# Mutating a minibinder against methylmalonyl-CoA mutase

Our target was bacterial methylmalonyl-CoA mutase.

Target sequence: MGMRPLKILIGKPGLDGHDRGAKVIARALTESGIDVFYTGLHQSAADIADHADREAVDAIGLSILSGAHMTTVPMLLDLLSERDLGSLPVFVGGIIPRDDVASLTKLGVAHIFTPGTPVGAVVEWVSDNIRVRS

Starting binder: SDEEDADAGGGTPAERARRLREAYRAIRKQAPRPRARRIMYRLARKVYGLSPKTVRRVREEVEREFA

In silico complex, binder last:
Amino acid sequence: MGMRPLKILIGKPGLDGHDRGAKVIARALTESGIDVFYTGLHQSAADIADHADREAVDAIGLSILSGAHMTTVPMLLDLLSERDLGSLPVFVGGIIPRDDVASLTKLGVAHIFTPGTPVGAVVEWVSDNIRVRS
Amino acid sequence: SDEEDADAGGGTPAERARRLREAYRAIRKQAPRPRARRIMYRLARKVYGLSPKTVRRVREEVEREFA
Repeated sequence: MGMRPLKILIGKPGLDGHDRGAKVIARALTESGIDVFYTGLHQSAADIADHADREAVDAIGLSILSGAHMTTVPMLLDLLSERDLGSLPVFVGGIIPRDDVASLTKLGVAHIFTPGTPVGAVVEWVSDNIRVRS
Repeated sequence: SDEEDADAGGGTPAERARRLREAYRAIRKQAPRPRARRIMYRLARKVYGLSPKTVRRVREEVEREFA
């Protein structure tokens, strides 16, 4: 009996117009055998929650370079909770100040990647820590 | 200082209150008041460790901006 591929939603919320890093991560995850859904640019937290729910994803990865992480992430977590998706892992990459890393961790974010994290390390973390949901 | 505010790390109680205020203000601009308040209380409890008195003060200060 084989397991289905992991499903990961990659989102880039807010007004950040630069998605090169998010696309590189999405491609690397796809090449590793993960079923990746990339939301594109300028998605609201509500759009991301809707998409994650519709595709029944196993986790959400957020790429945030805009500085809006202390608004967007708490909003997303609240929207997921309303959908009974409060246990869905959310991981974040981007330029996140150290104090905000601590804050997001306390809020329940599963992991935060620094900008210097190699792409392969992100793929490895996902493969090691994310499991198929029922 | 307000002795009811727990030592949650991440700065002094005044700094943590300021961060809560900034976050609530930003969220209040983007969400209906009930959602914004729910998120603010979660931040206050899980992240900032602020007393109910301090949280009420922050809430009132921000709501005056939206009146």

All the structures and binding effects I describe came from computer prediction, and none was measured at the bench.

## Candidate 1: p.Arg35Glu, p.Arg38Lys, p.Val47Ile

We began with a triple mutation, which was expected to hurt binding severely. No reliable complex emerged. In the parent sequence, Arg35 and Arg38, on the binder's second helix, formed salt bridges with target Asp78 and Glu82, while Val47 rested against target Ser103 and Leu107. Glutamate facing those acids probably brought repulsion, but the three effects could not be separated.

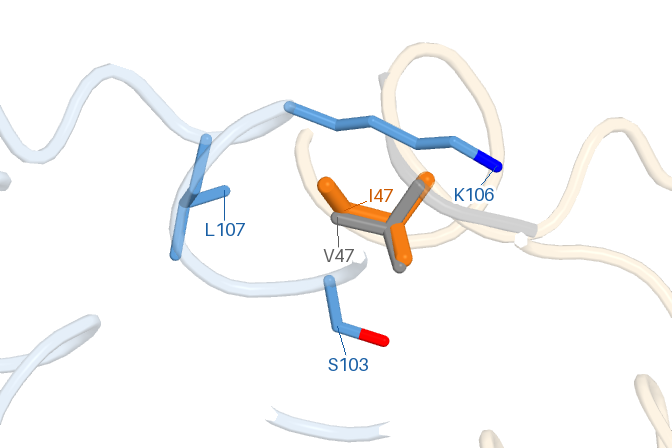
Mutation p.Val47Ile, laid onto the parent's pose near target Ser103, Lys106 and Leu107, with the old side chain gray, the new one orange and target residues blue. Each close-up shows one of several predicted models, with close polar atoms joined by dashes; a bond that most other predictions lack is treated as absent in the text.

## Candidate 2: p.Ala23Val, p.Gln30Met, p.Arg42Lys

These mutations were also expected to hurt badly. On the binder's first helix, Ala23 had grazed target Met70 and Gln30 had leaned on target Met75. Binder Arg42 had hydrogen-bonded to the backbone of target Leu107. With the candidate's placement uncertain, no culprit could be identified.

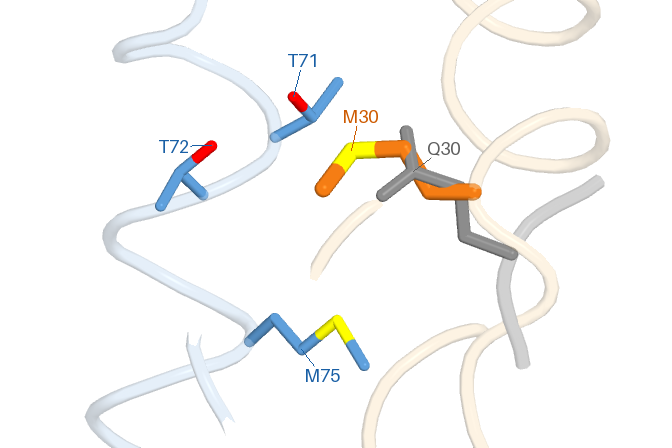
Mutation p.Gln30Met beside target Thr71, Thr72 and Met75.

## Candidate 3: p.Arg38Ile

On its own, this mutation was expected to hurt a great deal. Isoleucine had no charge with which to keep the arginine's salt bridges to target Asp78 and Glu82, and the binder no longer docked convincingly. I took that as evidence that the charge pairing mattered.

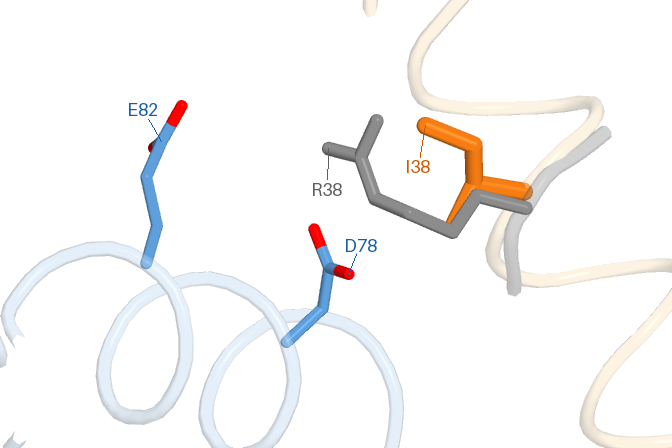
Mutation p.Arg38Ile beside target Asp78 and Glu82.

## Candidate 4: p.Gln30Arg

Here, too, the expectation was serious harm to binding. Glutamine had lain against target Met75, whereas arginine yielded no dependable pose. A longer, charged side chain may have suited that greasy neighbor poorly.

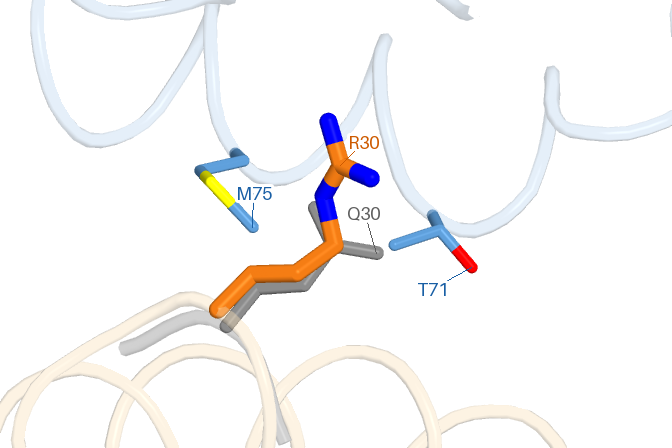
Mutation p.Gln30Arg beside target Thr71 and Met75.

## Candidate 5: p.Arg19Thr

This mutation was expected to hurt, though less drastically. Arg19, on the binder's first helix, had formed a salt bridge with target Asp99. Threonine, short and neutral, kept no lasting contact with the target, which plausibly explained the setback.

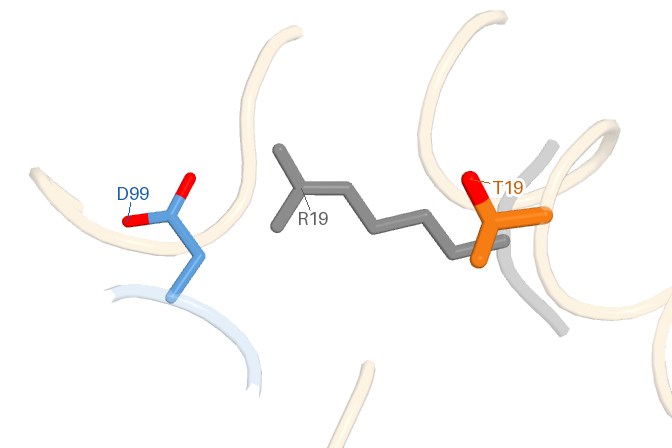
Mutation p.Arg19Thr beside target Asp99.

## Candidate 6: p.Val47Ala

Trimming this side chain was expected to help. Valine had touched target Ser103 and Leu107, and alanine kept only Ser103, but binder Leu43 gained a contact with target Pro74. Perhaps the smaller residue let the second helix settle more comfortably. This candidate became the parent sequence.

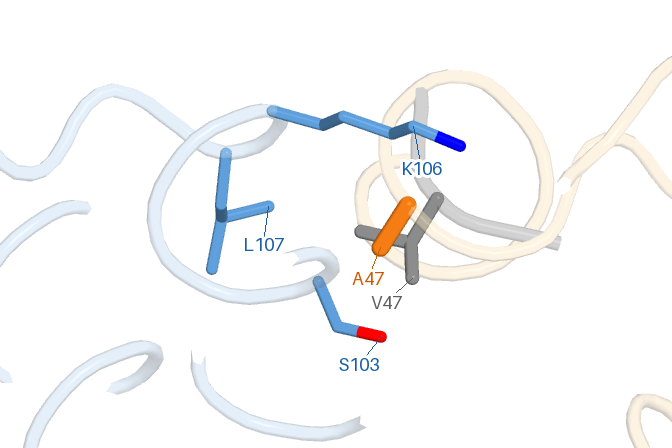
Mutation p.Val47Ala beside target Ser103, Lys106 and Leu107.

## Candidate 7: p.Ile27Met, p.Leu43Ile, p.Lys46Tyr

Together, these were expected to hurt heavily. In the parent sequence, Ile27 met target Thr71, Leu43 met target Pro74 and Leu107, and Lys46 also lay against that leucine. Reshaping all three might have spoiled the fit, but there was no trustworthy complex to inspect.

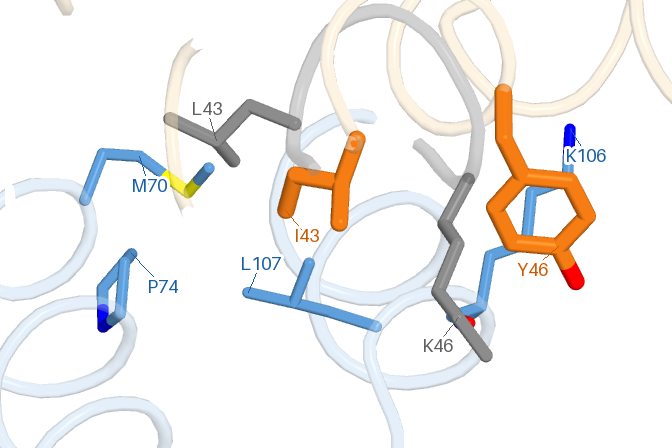
Mutations p.Leu43Ile and p.Lys46Tyr, laid onto the parent's pose near target Met70, Pro74, Lys106 and Leu107.

## Candidate 8: p.Arg38Lys

Next came a conservative swap, which was expected to hurt. Lysine preserved the salt bridges to target Asp78 and Glu82, although binder Ala31 lost its contact with target Met75. Charge alone seemed insufficient, so arginine's reach and broad hydrogen-bonding tip may also have counted.

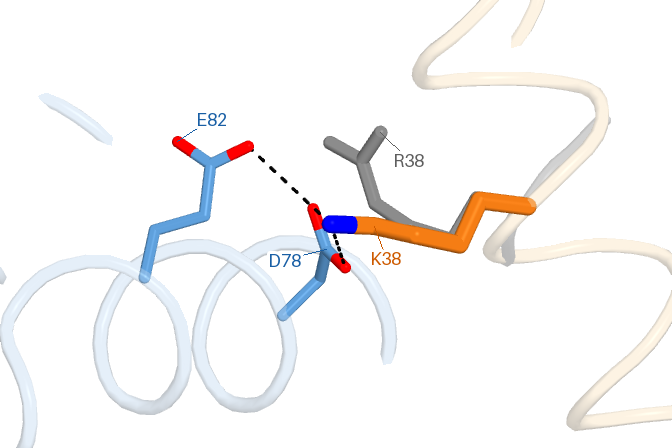
Mutation p.Arg38Lys beside target Asp78 and Glu82.

## Candidate 9: p.Ile27Tyr

Tyrosine here was expected to hurt substantially. Isoleucine had nestled against target Thr71, and its replacement left the binder without a credible position. My inference was that the aromatic ring needed more room than this spot offered.

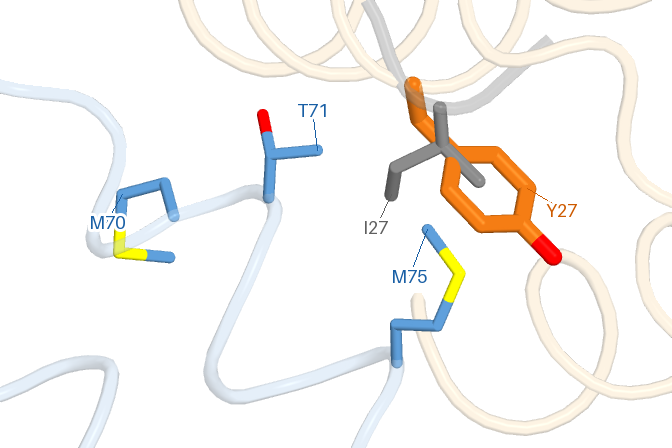
Mutation p.Ile27Tyr, laid onto the parent's pose near target Met70, Thr71 and Met75.

## Candidate 10: p.Ala47Asp

We returned to binder position 47 with a mutation expected to hurt greatly. Alanine had sat against target Ser103, while aspartate gave no well-defined complex. Pushing a charge into this close contact, and stripping away its water, was probably costly.

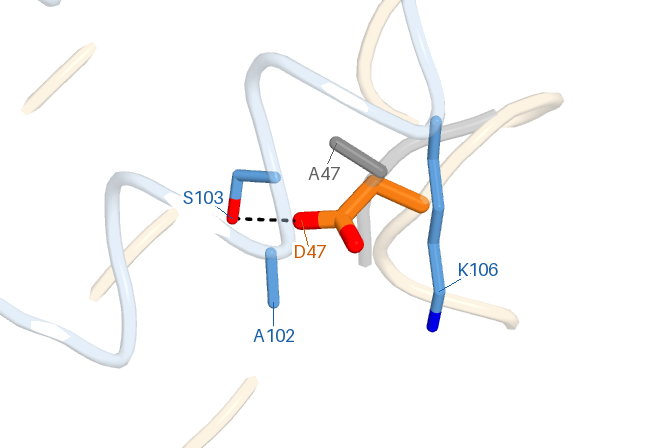
Mutation p.Ala47Asp beside target Ala102, Ser103 and Lys106.

## Candidate 11: p.Gly9Val, p.Ile27Val, p.Arg35Phe

This combination was expected to hurt markedly. On the binder, Val9 only brushed the target from its loop, and Val27 touched target Met75 as well as Thr71. Phe35 lay across target Met75, Asp78 and Leu79, but the arginine's salt bridges were gone. Binder Arg42 traded its backbone hydrogen bond for a salt bridge to target Asp78. The new contacts apparently failed to repay the losses, though no mutation was isolated.

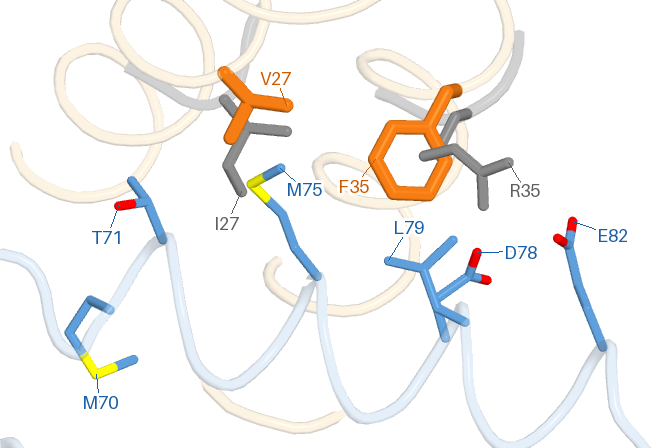
Mutations p.Arg35Phe and p.Ile27Val beside target Thr71, Met75, Asp78, Leu79 and Glu82.

## Candidate 12: p.Ala26Ser, p.Arg35Ser, p.Arg42Lys

Again, the set was expected to hurt severely. Binder Ser26 kept alanine's contact with target Thr71. However, Ser35 merely skimmed target Asp78, forfeiting the salt bridges, and Lys42 stayed against target Leu107 without the backbone hydrogen bond. Either polar loss could have contributed.

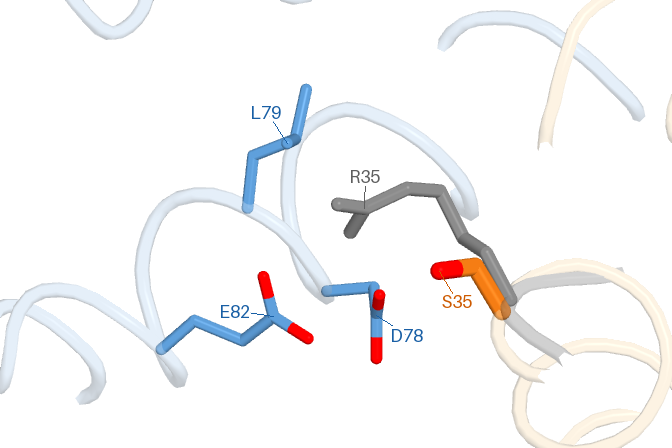
Mutation p.Arg35Ser beside target Asp78, Leu79 and Glu82.

## Candidate 13: p.Gly9Ala, p.Arg35Gln, p.Ala47Val

These three were expected to do considerable harm. Binder Ala9 made only glancing contact, and Gln35 offered a hydrogen bond to target Asp78 in place of salt bridges. Restoring binder Val47 recovered contact with target Leu107, while binder Leu43 lost target Pro74, reversing what we saw in candidate 6. Binder Ala26 also left target Thr71. Lost charge and added bulk were both plausible causes.

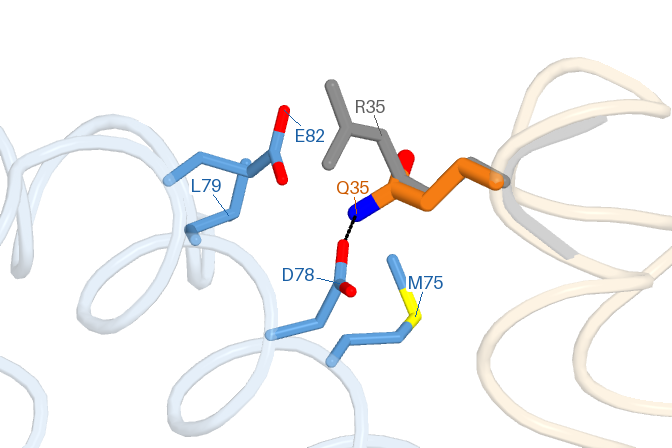
Mutation p.Arg35Gln beside target Met75, Asp78, Leu79 and Glu82.

## Candidate 14: p.Gly10Pro, p.Ala26Gly, p.Leu43Met

This trio was expected to help. In the binder's loop, Gly10 had scarcely reached target Asp99, whereas proline settled against both Asp99 and Ala102. Binder Gly26 loosened the contact with target Thr71, and Met43 kept leucine's partners, target Pro74 and Leu107. Binder Ala47 gained that leucine as Arg42 drew away from it. A stiffer loop or an adaptable methionine might have been responsible, but the credit stayed shared. All three were carried into the new parent sequence.

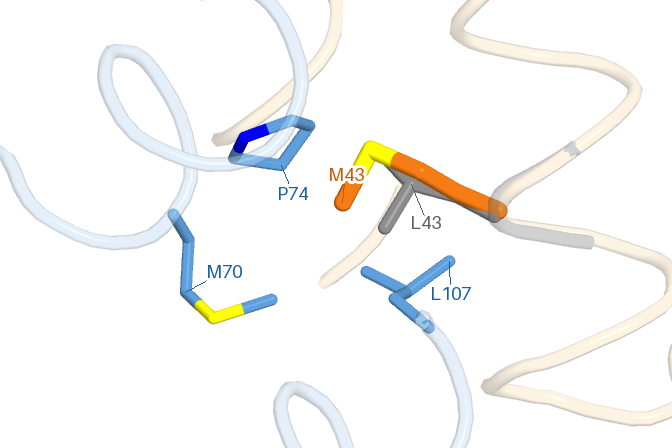
Mutation p.Leu43Met beside target Met70, Pro74 and Leu107.

## Candidate 15: p.Pro10Asn, p.Gly26Asn, p.Ala31Met

These mutations were expected to make little difference. Binder Asn10 kept target Asp99, gave up Ala102 and hydrogen-bonded to Ser103. Binder Asn26 and Met31 firmed up faint contacts with target Thr71 and Met75, respectively. The added contacts brought no clear predicted gain, and the parent sequence stayed.

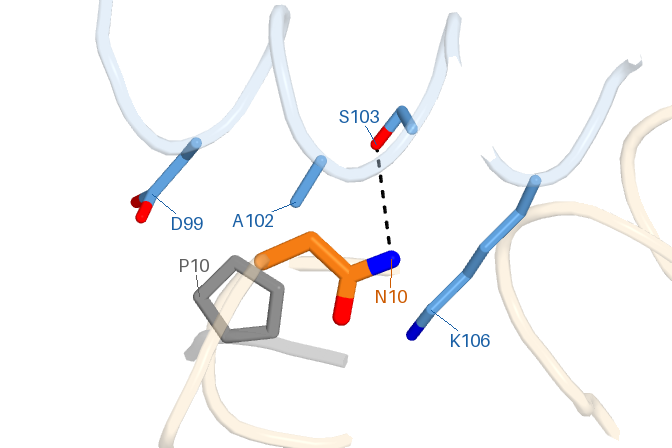
Mutation p.Pro10Asn beside target Asp99, Ala102, Ser103 and Lys106.

## Candidate 16: p.Arg35Val, p.Arg38Ala, p.Arg42Ser

Replacing these arginines was expected to hurt profoundly. Binder Arg42 had only a marginal contact with target Leu107 by then, but Arg35 and Arg38 still paired with target Asp78 and Glu82. Losing those pairings was the likeliest reason that no convincing complex formed.

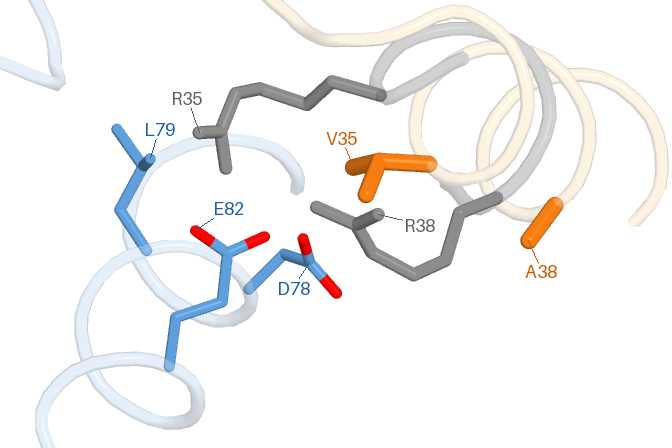
Mutations p.Arg35Val and p.Arg38Ala beside target Asp78, Leu79 and Glu82.

## What the predictions favored

The best design overall was candidate 14, carrying p.Gly10Pro, p.Ala26Gly, p.Leu43Met and p.Val47Ala. Its interface was modelled with confidence, and it was predicted to bind better than the starting design.

Final binder: SDEEDADAGPGTPAERARRLREAYRGIRKQAPRPRARRIMYRMARKAYGLSPKTVRRVREEVEREFA

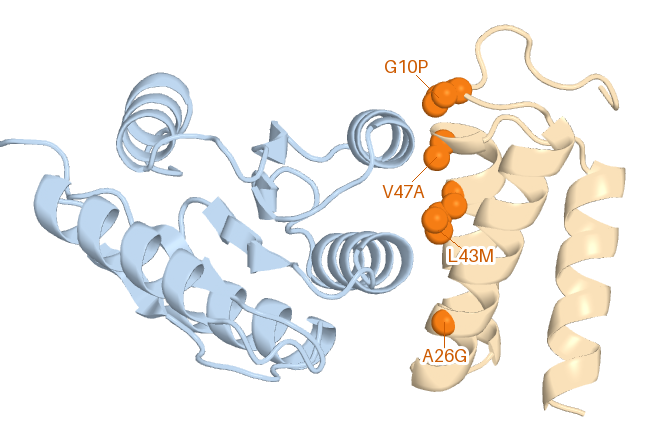
The whole final complex, with the target pale blue, the binder pale orange and side chains that differ from the start as orange spheres.

So what did this target want? First, the predictions favored arginines facing its acids: binder Arg19 opposite target Asp99, and binder Arg35 and Arg38 opposite target Asp78 and Glu82. Even lysine fell short at 38. Every candidate lacking Arg35 fared much worse, although each carried other mutations.

Second, they favored uncharged side chains of modest bulk against the target's helices. Binder Ala23, Ile27, Gln30 and Ile39 covered target Met70, Thr71, Pro74 and Met75, while binder Met43 spanned target Pro74 and Leu107. At binder position 47, small, nonpolar alanine did best. Binder positions 10, 26 and 31 appeared more forgiving, at least when changed together.

The things to avoid, by these predictions, were tyrosine at binder position 27, arginine at 30, aspartate at 47, and giving up the arginines that paired with the target's acids.